Engineer: The target is a PilZ domain-containing protein from a Gammaproteobacteria bacterium, and the binder is a nanobody.
Target sequence: MTNFSDKPFREKRLFPRIVTQCQVLYRTPESKGWNVARLVDFSAIGMRIECDELLLLETPLSLQVKPCEDKVIPAISAEGRVVRCEPNADLRYEIACKLTKVSPA
Starting nanobody sequence: DVQLVESGGGLVHPGGSLRLSCAASGRTSGISVMGWFRQAPGKDREFVAAIFLTVGIAYYADSVQGRFTISRDNDKNSVYLQMNSLKPEDTAVYYCAAKESYDDNFEPEEFDYWGRGTQVTVSS

Here is the predicted structure of the unmutated complex.
């Protein structure tokens, strides 16, 4: 069992993933400011984002989901950590984060 | 300290519907998840449904999936359980529960606060 992708709620998804243009801002402890990523998908305890940099496993992240027209996800502030980082075809990275705290934005 | 108060239980015929409410009061700002459990006579307390309050995402036990819907009203610190297509095996005391921990572990031991329960009886 994995922590994020094997959740019972996920295997019963009517829509395994929502393609969206929602923007997510993220910071690591070493960041001087906010970095931009694209939201790939979201669950209550997890988030996948696509960004331009490699993030090491267990890196703590602060995340801010920006207001989004499709309203798939509310604007939120979250804390989490990297649990998976995989390169994709365009020299970008798909990052899976486990969320440990979520607050309204 | 957090108090949870359930309401809406009662007697209903098979196929009927009931809506349970749970109001939270006290120091509620730390609550991440609220949900419902039930306990039938002679059985262990079992998970029914939970909702993550900030994001509104819900999880259900297999036995109620498609028939029950949990929702929340964060302005009123309340959650609701709409129960449709009720069956005699849904007869139980239903408990509202809340926890501060932000995770998807829905074992009863993980919940910090509990209501006193409300009886739901489904009978001919």
């Amino acid at each position: 069992m994995t922590n994020f992708s094997d959740k019972p709620f996920r295997e019963k998804r009517l829509f395994p993933r929502i393609v969206t243009q929602c923007q997510v801002l993220y910071r690591t402890p070493e960041s001087k400011g906010w970095n931009v990523a694209r939201l790939v998908d979201f669950s209550a305890i997890g988030m996948r984002i696509e960004c331009d940099e490699l993030l090491l496993l267990e890196t703590p992240l602060s995340l801010q989901v920006k207001p989004c027209e499709d309203k798939v996800i509310p604007a939120i502030s979250a804390e989490g950590r990297v649990v998976r980082c995989e390169p994709n075809a365009d020299l970008r990275y798909e990052i899976a984060c486990k969320l440990t705290k979520v607050s309204p934005a | 300290d957090v108090q949870l108060v359930e309401s809406g239980g009662g007697l209903v015929h098979p196929g009927g519907s009931l809506r349970l409410s749970c109001a939270a009061s006290g120091r509620t700002s730390g609550i991440s998840v609220m949900g419902w459990f039930r306990q039938a006579p002679g059985k262990d307390r079992e998970f029914v449904a939970a909702i993550f309050l900030t994001v509104g995402i819900a999880y259900y036990a297999d036995s109620v999936q498609g028939r029950f819907t949990i929702s929340r009203d964060n302005d009123k610190n309340s959650v609701y359980l709409q129960m449709n297509s009720l069956k005699p095996e849904d007869t139980a005391v239903y408990y509202c529960a809340a926890k501060e921990s932000y995770d998807d572990n829905f074992e009863p031991e993980e919940f910090d606060y509990w209501g006193r329960g409300t009886q739901v009886t489904v009978s001919s």
The structures and the binding outcomes discussed here all come from a computer model, not from measurements. The first candidate makes three swaps in the nanobody's CDR3, numbered straight along the chain: tyrosine 102 to lysine, aspartate 103 to arginine and aspartate 104 to proline. Should this be considered a gain-of-binding variant?

Analyst: No, it is predicted to lose binding, and by a wide margin. In the parent sequence, Tyr102's side chain hydrogen-bonds to the backbone of the target's Ala44 and lies against Ala44, Ile45, Leu99, Thr100 and Val102. Asp104 rests on the target's Ile45, while Asp103 only grazes it. The model finds no reliable placement for the new side chains. The candidate gives up an aromatic ring and two negative charges, which probably hurts, but the swaps can't be separated. The parent sequence stays.

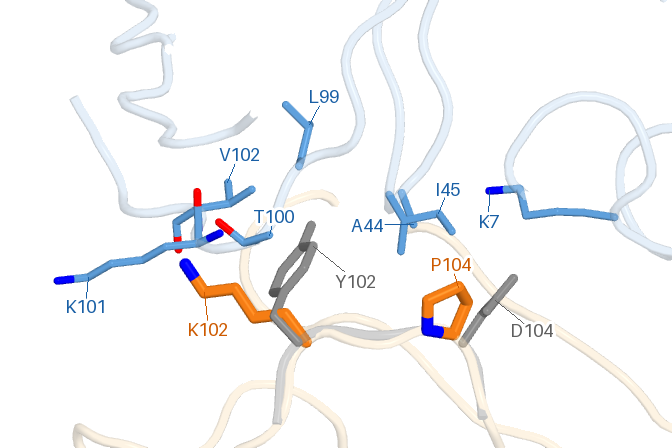
Tyrosine 102 to lysine and aspartate 104 to proline laid onto the earlier design's pose, with the old side chains in gray, the new ones in orange and target residues including Ala44, Ile45 and Leu99 in blue. Only one of the repeated predictions is pictured each time, with dashes for its possible hydrogen bonds; only those that persist from model to model count as bonds in the text.

Engineer: Next is a single CDR3 swap, aspartate 103 to isoleucine. What happens to binding of the target when the nanobody carries it?

Analyst: Binding probably deteriorates, and severely. Asp103 has only a light touch on the target's Ile45, and the model can't place the isoleucine with confidence. Two greasy side chains might be expected to suit each other, so the contacts don't explain this result. The parent sequence is unchanged.

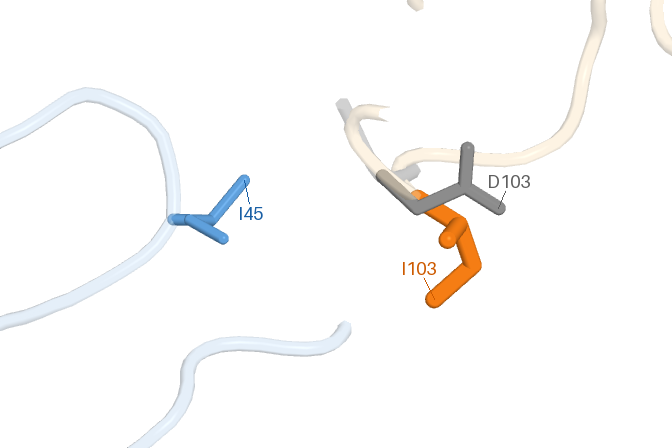
Aspartate 103 to isoleucine laid onto the earlier design's pose, with the target's Ile45.

Engineer: This candidate joins two CDR2 swaps, phenylalanine 52 to leucine and threonine 54 to valine, with aspartate 104 to glycine in CDR3. What's it likely to do to binding?

Analyst: Likely diminish it, by a large amount. In the parent sequence, Phe52 covers the target's Ala44 and Ile45, Thr54 sits against Val102, Ser103 and Pro104, and Asp104 meets Ile45. None of the replacements gets a dependable position. Losing Phe52's ring and Asp104's whole side chain may both cost contact, but nothing here isolates either one, or shows what valine 54 does alone. The parent sequence stays.

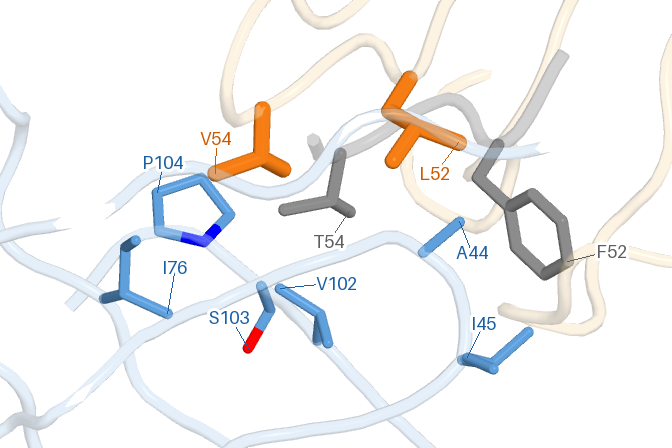
Threonine 54 to valine and phenylalanine 52 to leucine, with target residues including Ala44, Ile45, Val102 and Pro104.

Engineer: Now isoleucine 57 to tryptophan, also in CDR2. How would it change the interaction with the target?

Analyst: It would weaken it greatly, according to the model. Ile57 nestles against the target's Phe42, Ser43 and Ala44. Tryptophan is much bulkier, so the likely trouble is room, though the model offers no trustworthy pose to confirm that. The parent sequence keeps Ile57.

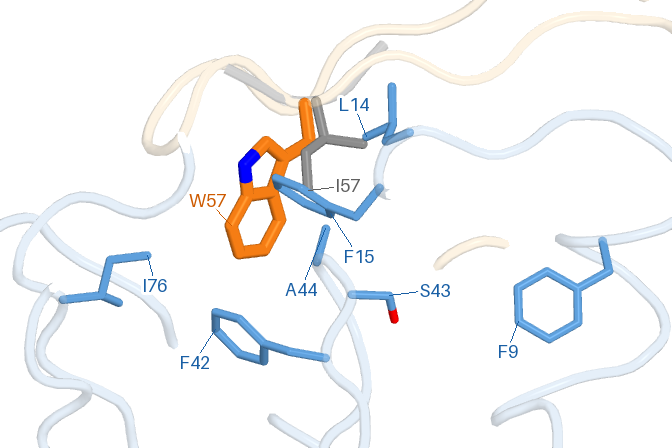
Isoleucine 57 to tryptophan, with target residues including Phe15, Phe42, Ser43 and Ala44.

Engineer: The next candidate changes valine 55 to leucine, again in CDR2. Should it be considered a gain-of-binding variant?

Analyst: Yes, it is predicted to gain binding. Val55 touches the target's Phe42, Ala44 and Ile76. Leu55 keeps Ile76 but otherwise moves to Ile73 and Pro74, and the nanobody settles into a somewhat different pose. Leucine is larger and just as nonpolar, so it may fill this greasy patch better. The swap is carried forward, and the parent sequence now has Leu55.

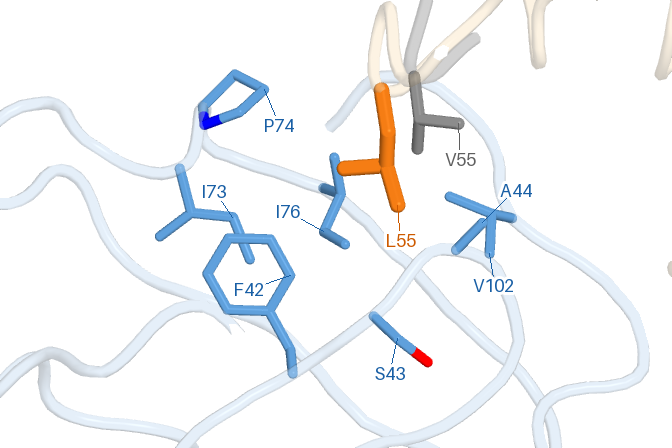
Valine 55 to leucine, with target residues including Phe42, Ala44, Ile73, Pro74 and Ile76.

Engineer: On that parent sequence, one candidate combines tyrosine 59 to valine in CDR2 with tyrosine 102 to phenylalanine and aspartate 104 to isoleucine in CDR3. What happens to binding of the target?

Analyst: Binding probably deteriorates sharply. Tyr59 now lies along the target's Leu14, Phe15, Pro16 and Ala44, and Asp104 reaches Phe15 as well as Ile45. Tyr102 still holds Ala44's backbone and has added Lys101 to its neighbors. Phenylalanine keeps the ring but has no hydroxyl, so its side chain can't make that hydrogen bond. That may be part of the loss, but three swaps came together and the model gives no firm pose. The parent sequence stays.

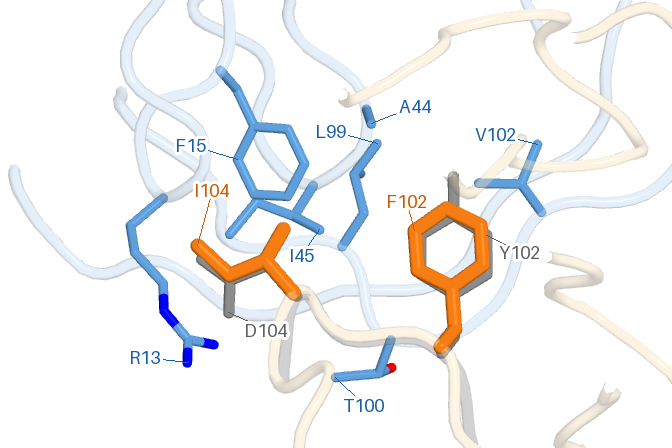
Tyrosine 102 to phenylalanine and aspartate 104 to isoleucine laid onto the earlier design's pose, with target residues including Phe15, Ala44 and Ile45.

Engineer: Another CDR3 set: tyrosine 102 to valine, aspartate 104 to methionine and glutamate 107 to tryptophan. What's this likely to do to binding?

Analyst: Likely diminish it, again heavily. Valine can neither make Tyr102's side-chain hydrogen bond to Ala44 nor replace its ring, and methionine removes Asp104's charge beside the target's Phe15 and Ile45. Glu107 has no lasting contact to lose. Losing the tyrosine is a plausible cause, but the set can't be untangled, and the new side chains are not placed reliably. The parent sequence holds.

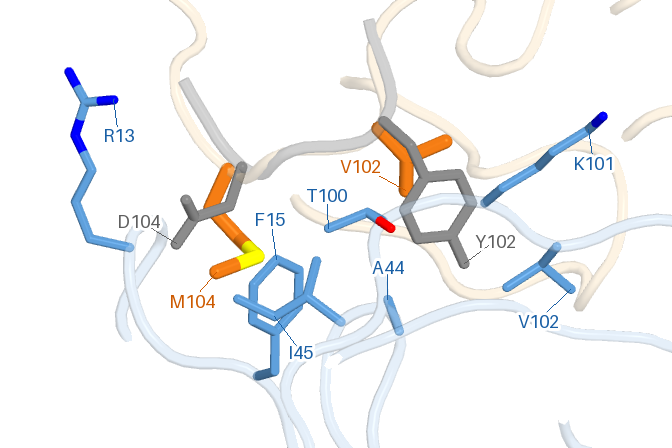
Tyrosine 102 to valine and aspartate 104 to methionine laid onto the earlier design's pose, with target residues including Phe15, Ala44, Ile45 and Thr100.

Engineer: Threonine 54 to valine now comes up by itself. How would it change the interaction with the target?

Analyst: It would strengthen it, the model predicts. Val54 meets the same target residues as Thr54 did, Val102, Ser103 and Pro104, although the overall pose shifts. The two side chains are close in size, but valine has a methyl group where threonine has a hydroxyl, which probably suits nonpolar Val102 and Pro104 better. The parent sequence now carries Val54 and Leu55.

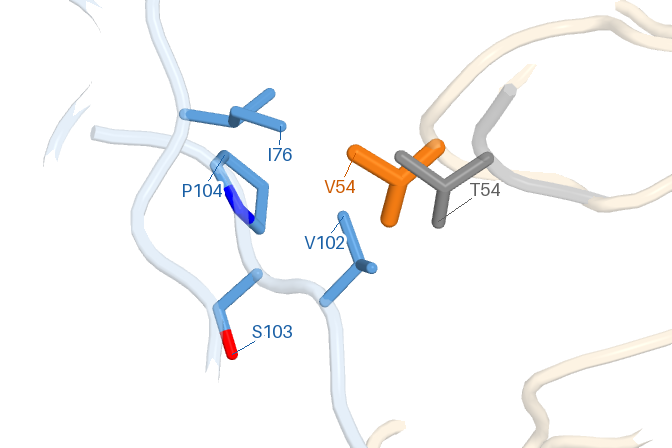
Threonine 54 to valine, with the target's Ile76, Val102, Ser103 and Pro104.

Engineer: The next candidate has isoleucine 57 to leucine and tyrosine 59 to glycine in CDR2, plus aspartate 103 to leucine in CDR3. Should it be considered a gain-of-binding variant?

Analyst: No, it is predicted to lose binding, and the drop is large. Leu57 holds the target's Phe42 and Ala44, as Ile57 does, and adds Ser43. Gly59 has no side chain to replace Tyr59's contact with Ala44, and Leu103 loses Asp103's faint touch on Ile45. The pose moves too. The missing tyrosine may matter, but this candidate can't say which swap does the damage. The parent sequence stays.

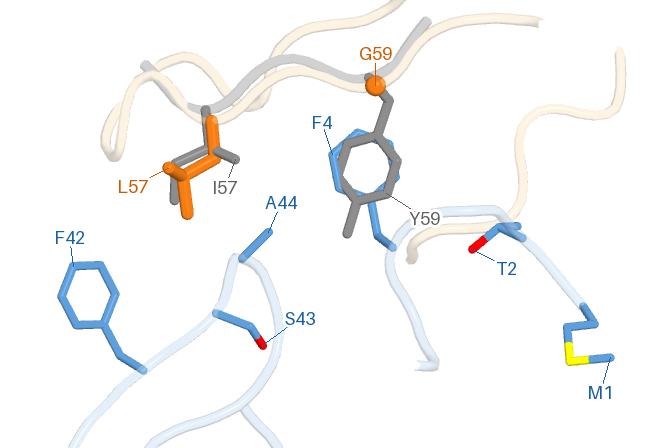
Isoleucine 57 to leucine and tyrosine 59 to glycine, with target residues including Phe42, Ser43 and Ala44.

Engineer: Three CDR2 swaps follow: phenylalanine 52 to leucine, leucine 55 to isoleucine and tyrosine 59 to isoleucine. What happens to binding of the target?

Analyst: Binding probably deteriorates a great deal. The parent sequence has Phe52 on the target's Ala44 and Ile45, Leu55 on Ile73, Pro74 and Ile76, and Tyr59 on Ala44. The candidate stays greasy throughout but loses two aromatic rings, a possible reason for the fall. The model can't position the replacements well enough to apportion blame, and the parent sequence is kept.

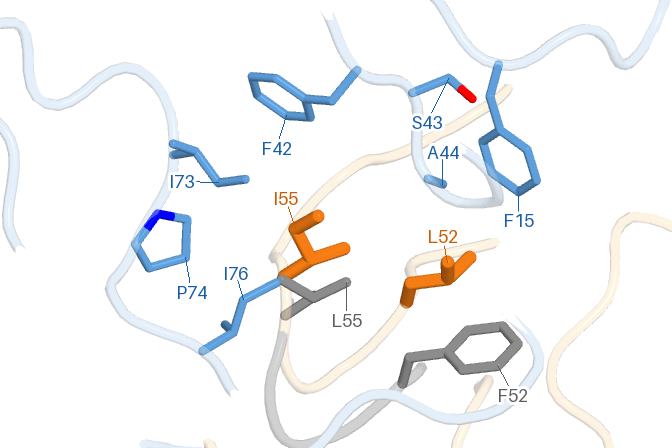
Leucine 55 to isoleucine and phenylalanine 52 to leucine, with target residues including Ala44, Ile73, Pro74 and Ile76.

Engineer: Valine 54 to aspartate is next, on its own. What's it likely to do to binding?

Analyst: Likely diminish it, and strongly. Val54 sits against the target's Val102, Ser103 and Pro104. Aspartate brings a negative charge to a largely nonpolar spot, the probable reason for the loss, though its pose is not settled. Val54 remains in the parent sequence.

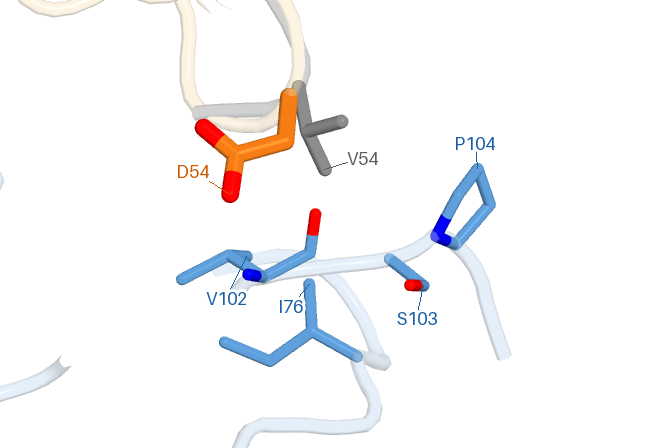
Valine 54 to aspartate laid onto the earlier design's pose, with the target's Ile76, Val102, Ser103 and Pro104.

Engineer: Now valine 54 to leucine and tyrosine 59 to phenylalanine in CDR2, with tyrosine 102 to asparagine in CDR3. How would this change the interaction with the target?

Analyst: It would weaken it substantially, by the model's estimate. Asparagine is small and polar and has no ring to cover the target's Ile45 and Leu99 as Tyr102 does, so it is a reasonable suspect. Still, the other two swaps came with it, and none of the three is placed with confidence. The parent sequence stays.

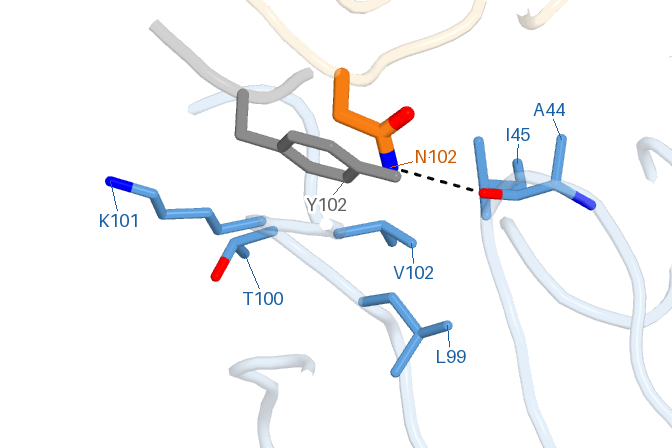
Tyrosine 102 to asparagine, with target residues including Ala44, Ile45, Leu99 and Thr100.

Engineer: Farther along CDR3, phenylalanine 106 to tryptophan. Should it be considered a gain-of-binding variant?

Analyst: No, binding is predicted to be neutral. Phe106 has no lasting contact in the parent sequence, while Trp106 reaches the target's Arg13. Elsewhere, the nanobody's Phe52 gains the target's Phe15 and Ile57 lets go of Phe42. These changes may simply offset one another. The swap is not carried forward.

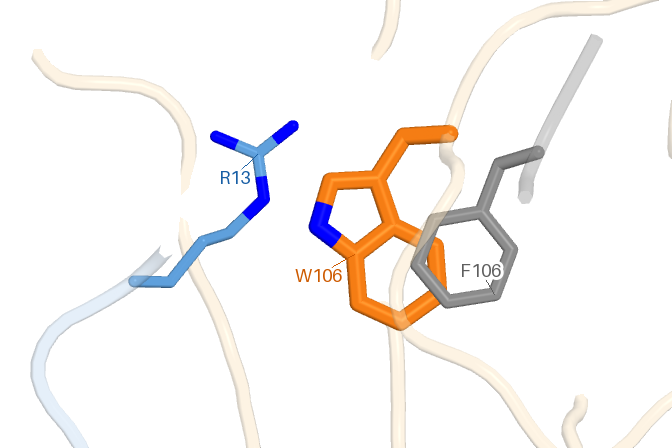
Phenylalanine 106 to tryptophan, with the target's Arg13.

Engineer: Tyrosine 102 to tryptophan is tried alone. What happens to binding of the target?

Analyst: Binding probably deteriorates, though less drastically than in the candidates that combined a change here with others. Trp102 keeps the side-chain hydrogen bond to Ala44's backbone, along with contacts to Ala44, Thr100, Lys101 and Val102, but it loses Ile45 and Leu99. The larger ring system probably fits less neatly. Tyr102 stays in the parent sequence.

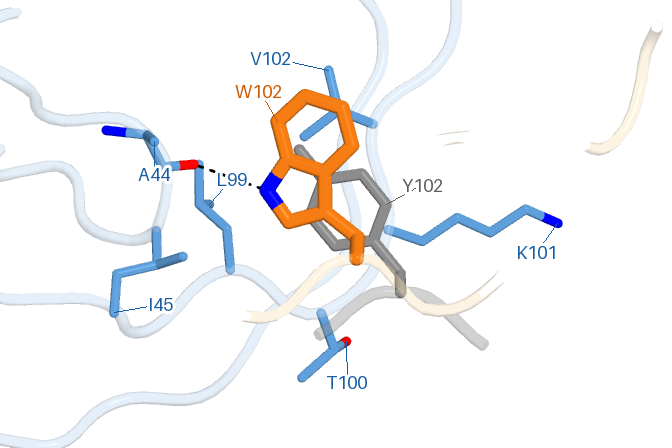
Tyrosine 102 to tryptophan, with target residues including Ala44, Ile45, Leu99 and Thr100.

Engineer: Aspartate 103 to leucine also gets a candidate to itself. What's it likely to do to binding?

Analyst: Likely diminish it, by a wide margin. So this swap alone is enough for a large predicted loss, whatever its partners did in the earlier trio. The only contact change at this position is the loss of a slight touch on the target's Ile45, which seems too little to explain the result. Asp103 stays.

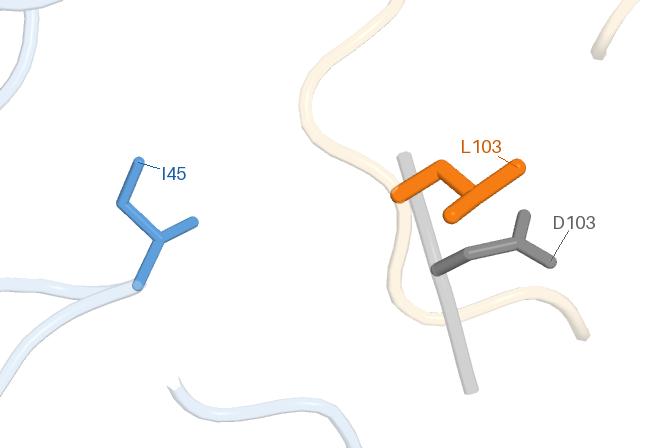
Aspartate 103 to leucine, with the target's Ile45.

Engineer: The next candidate pairs isoleucine 31 to threonine in CDR1 with two CDR2 swaps, alanine 58 to proline and tyrosine 59 to aspartate. How would it change the interaction with the target?

Analyst: It would strengthen it, the model predicts. Tyr59's contact with the target's Ala44 is replaced by a salt bridge from Asp59 to Arg13 and contact with Phe15. Pro58 brushes Phe15, and Thr31, like Ile31, stays clear of the target. Phe52 also gains Phe15, while Ile57 gives up Phe42. The pairing of opposite charges is a likely contributor, but the three swaps aren't separated. All three join the parent sequence.

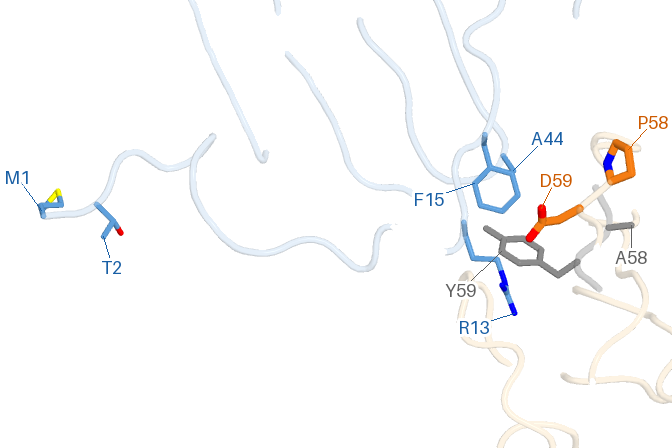
Tyrosine 59 to aspartate and alanine 58 to proline, with target residues including Arg13, Phe15 and Ala44.

Engineer: On the updated parent sequence, leucine 55 to isoleucine is tested singly. Should it be considered a gain-of-binding variant?

Analyst: No, it is predicted to lose binding. Ile55 leaves the target's Ile73, Pro74 and Ile76 and touches Phe42 instead, while Ile57 picks up Phe42 and Ser43. Isoleucine matches leucine in size and greasiness, so shape is the likelier issue: like valine, it branches right beside the backbone. Leu55 stays.

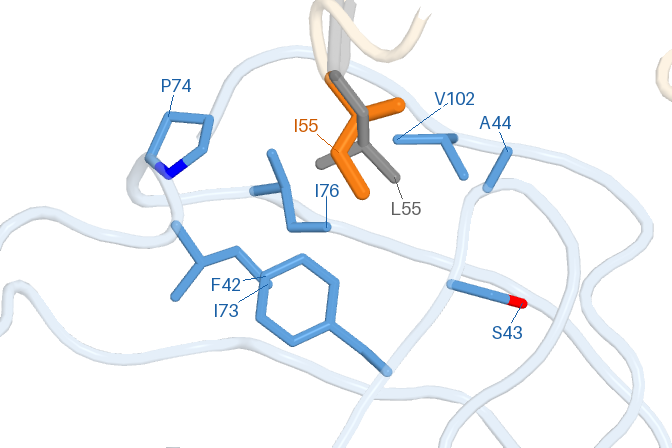
Leucine 55 to isoleucine, with target residues including Phe42, Ile73, Pro74 and Ile76.

Engineer: And leucine 55 to threonine?

Analyst: Binding probably deteriorates markedly. Thr55 loses all three of leucine's target contacts and merely skims Val102. Asp104 does gain the target's Lys12, but that doesn't make up for it. Threonine is smaller and more polar, a poor match for a greasy patch. The parent sequence keeps Leu55.

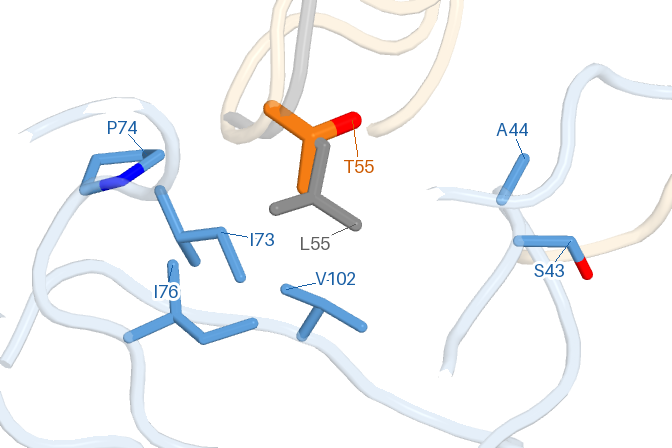
Leucine 55 to threonine, with target residues including Ile73, Pro74, Ile76 and Val102.

Engineer: Which sequence stands as the overall best?

Analyst: The parent sequence with Thr31, Val54, Leu55, Pro58 and Asp59. It is predicted to bind far better than the starting nanobody, and its modelled interface is a confident one.
Final nanobody sequence: DVQLVESGGGLVHPGGSLRLSCAASGRTSGTSVMGWFRQAPGKDREFVAAIFLVLGIPDYADSVQGRFTISRDNDKNSVYLQMNSLKPEDTAVYYCAAKESYDDNFEPEEFDYWGRGTQVTVSS

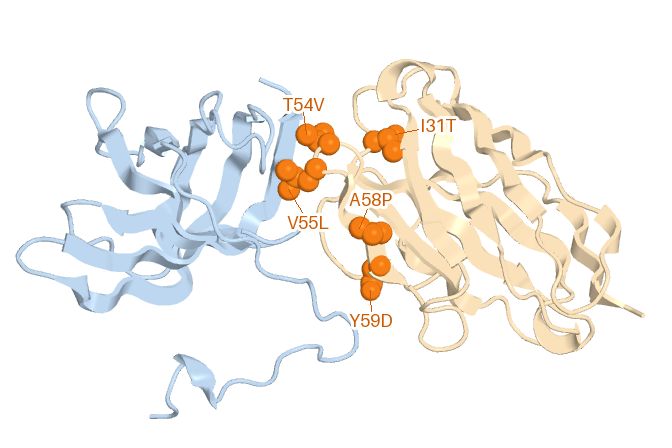
The whole final complex, with the target in pale blue, the nanobody in pale orange and the side chains that differ from the start as orange spheres.

Engineer: So what does this target want from a binder?

Analyst: The predictions favor a greasy CDR2 and a tyrosine in CDR3, with acidic side chains near the target's Arg13. At 55, leucine does best, against Ile73, Pro74 and Ile76; valine, isoleucine and threonine all fare worse. At 54, valine suits Val102 and Pro104 better than threonine does, and aspartate is one to avoid. At 57, isoleucine works beside Ala44 and tryptophan does not, while leucine was tried only in company.

Tyr102 combines a hydrogen bond to Ala44's backbone with broad contact, and even tryptophan, which keeps that bond, is predicted to be weaker. Asp59 pairs with Arg13, though its benefit arrived alongside two other swaps. Phe52 on Phe15, Ala44 and Ile45, and Asp104 near Arg13, Phe15 and Ile45, look worth keeping, but both were changed only in combinations. Position 106 tolerates either phenylalanine or tryptophan. Asp103 is best left alone: isoleucine and leucine each cost a great deal there, for reasons the contacts don't reveal.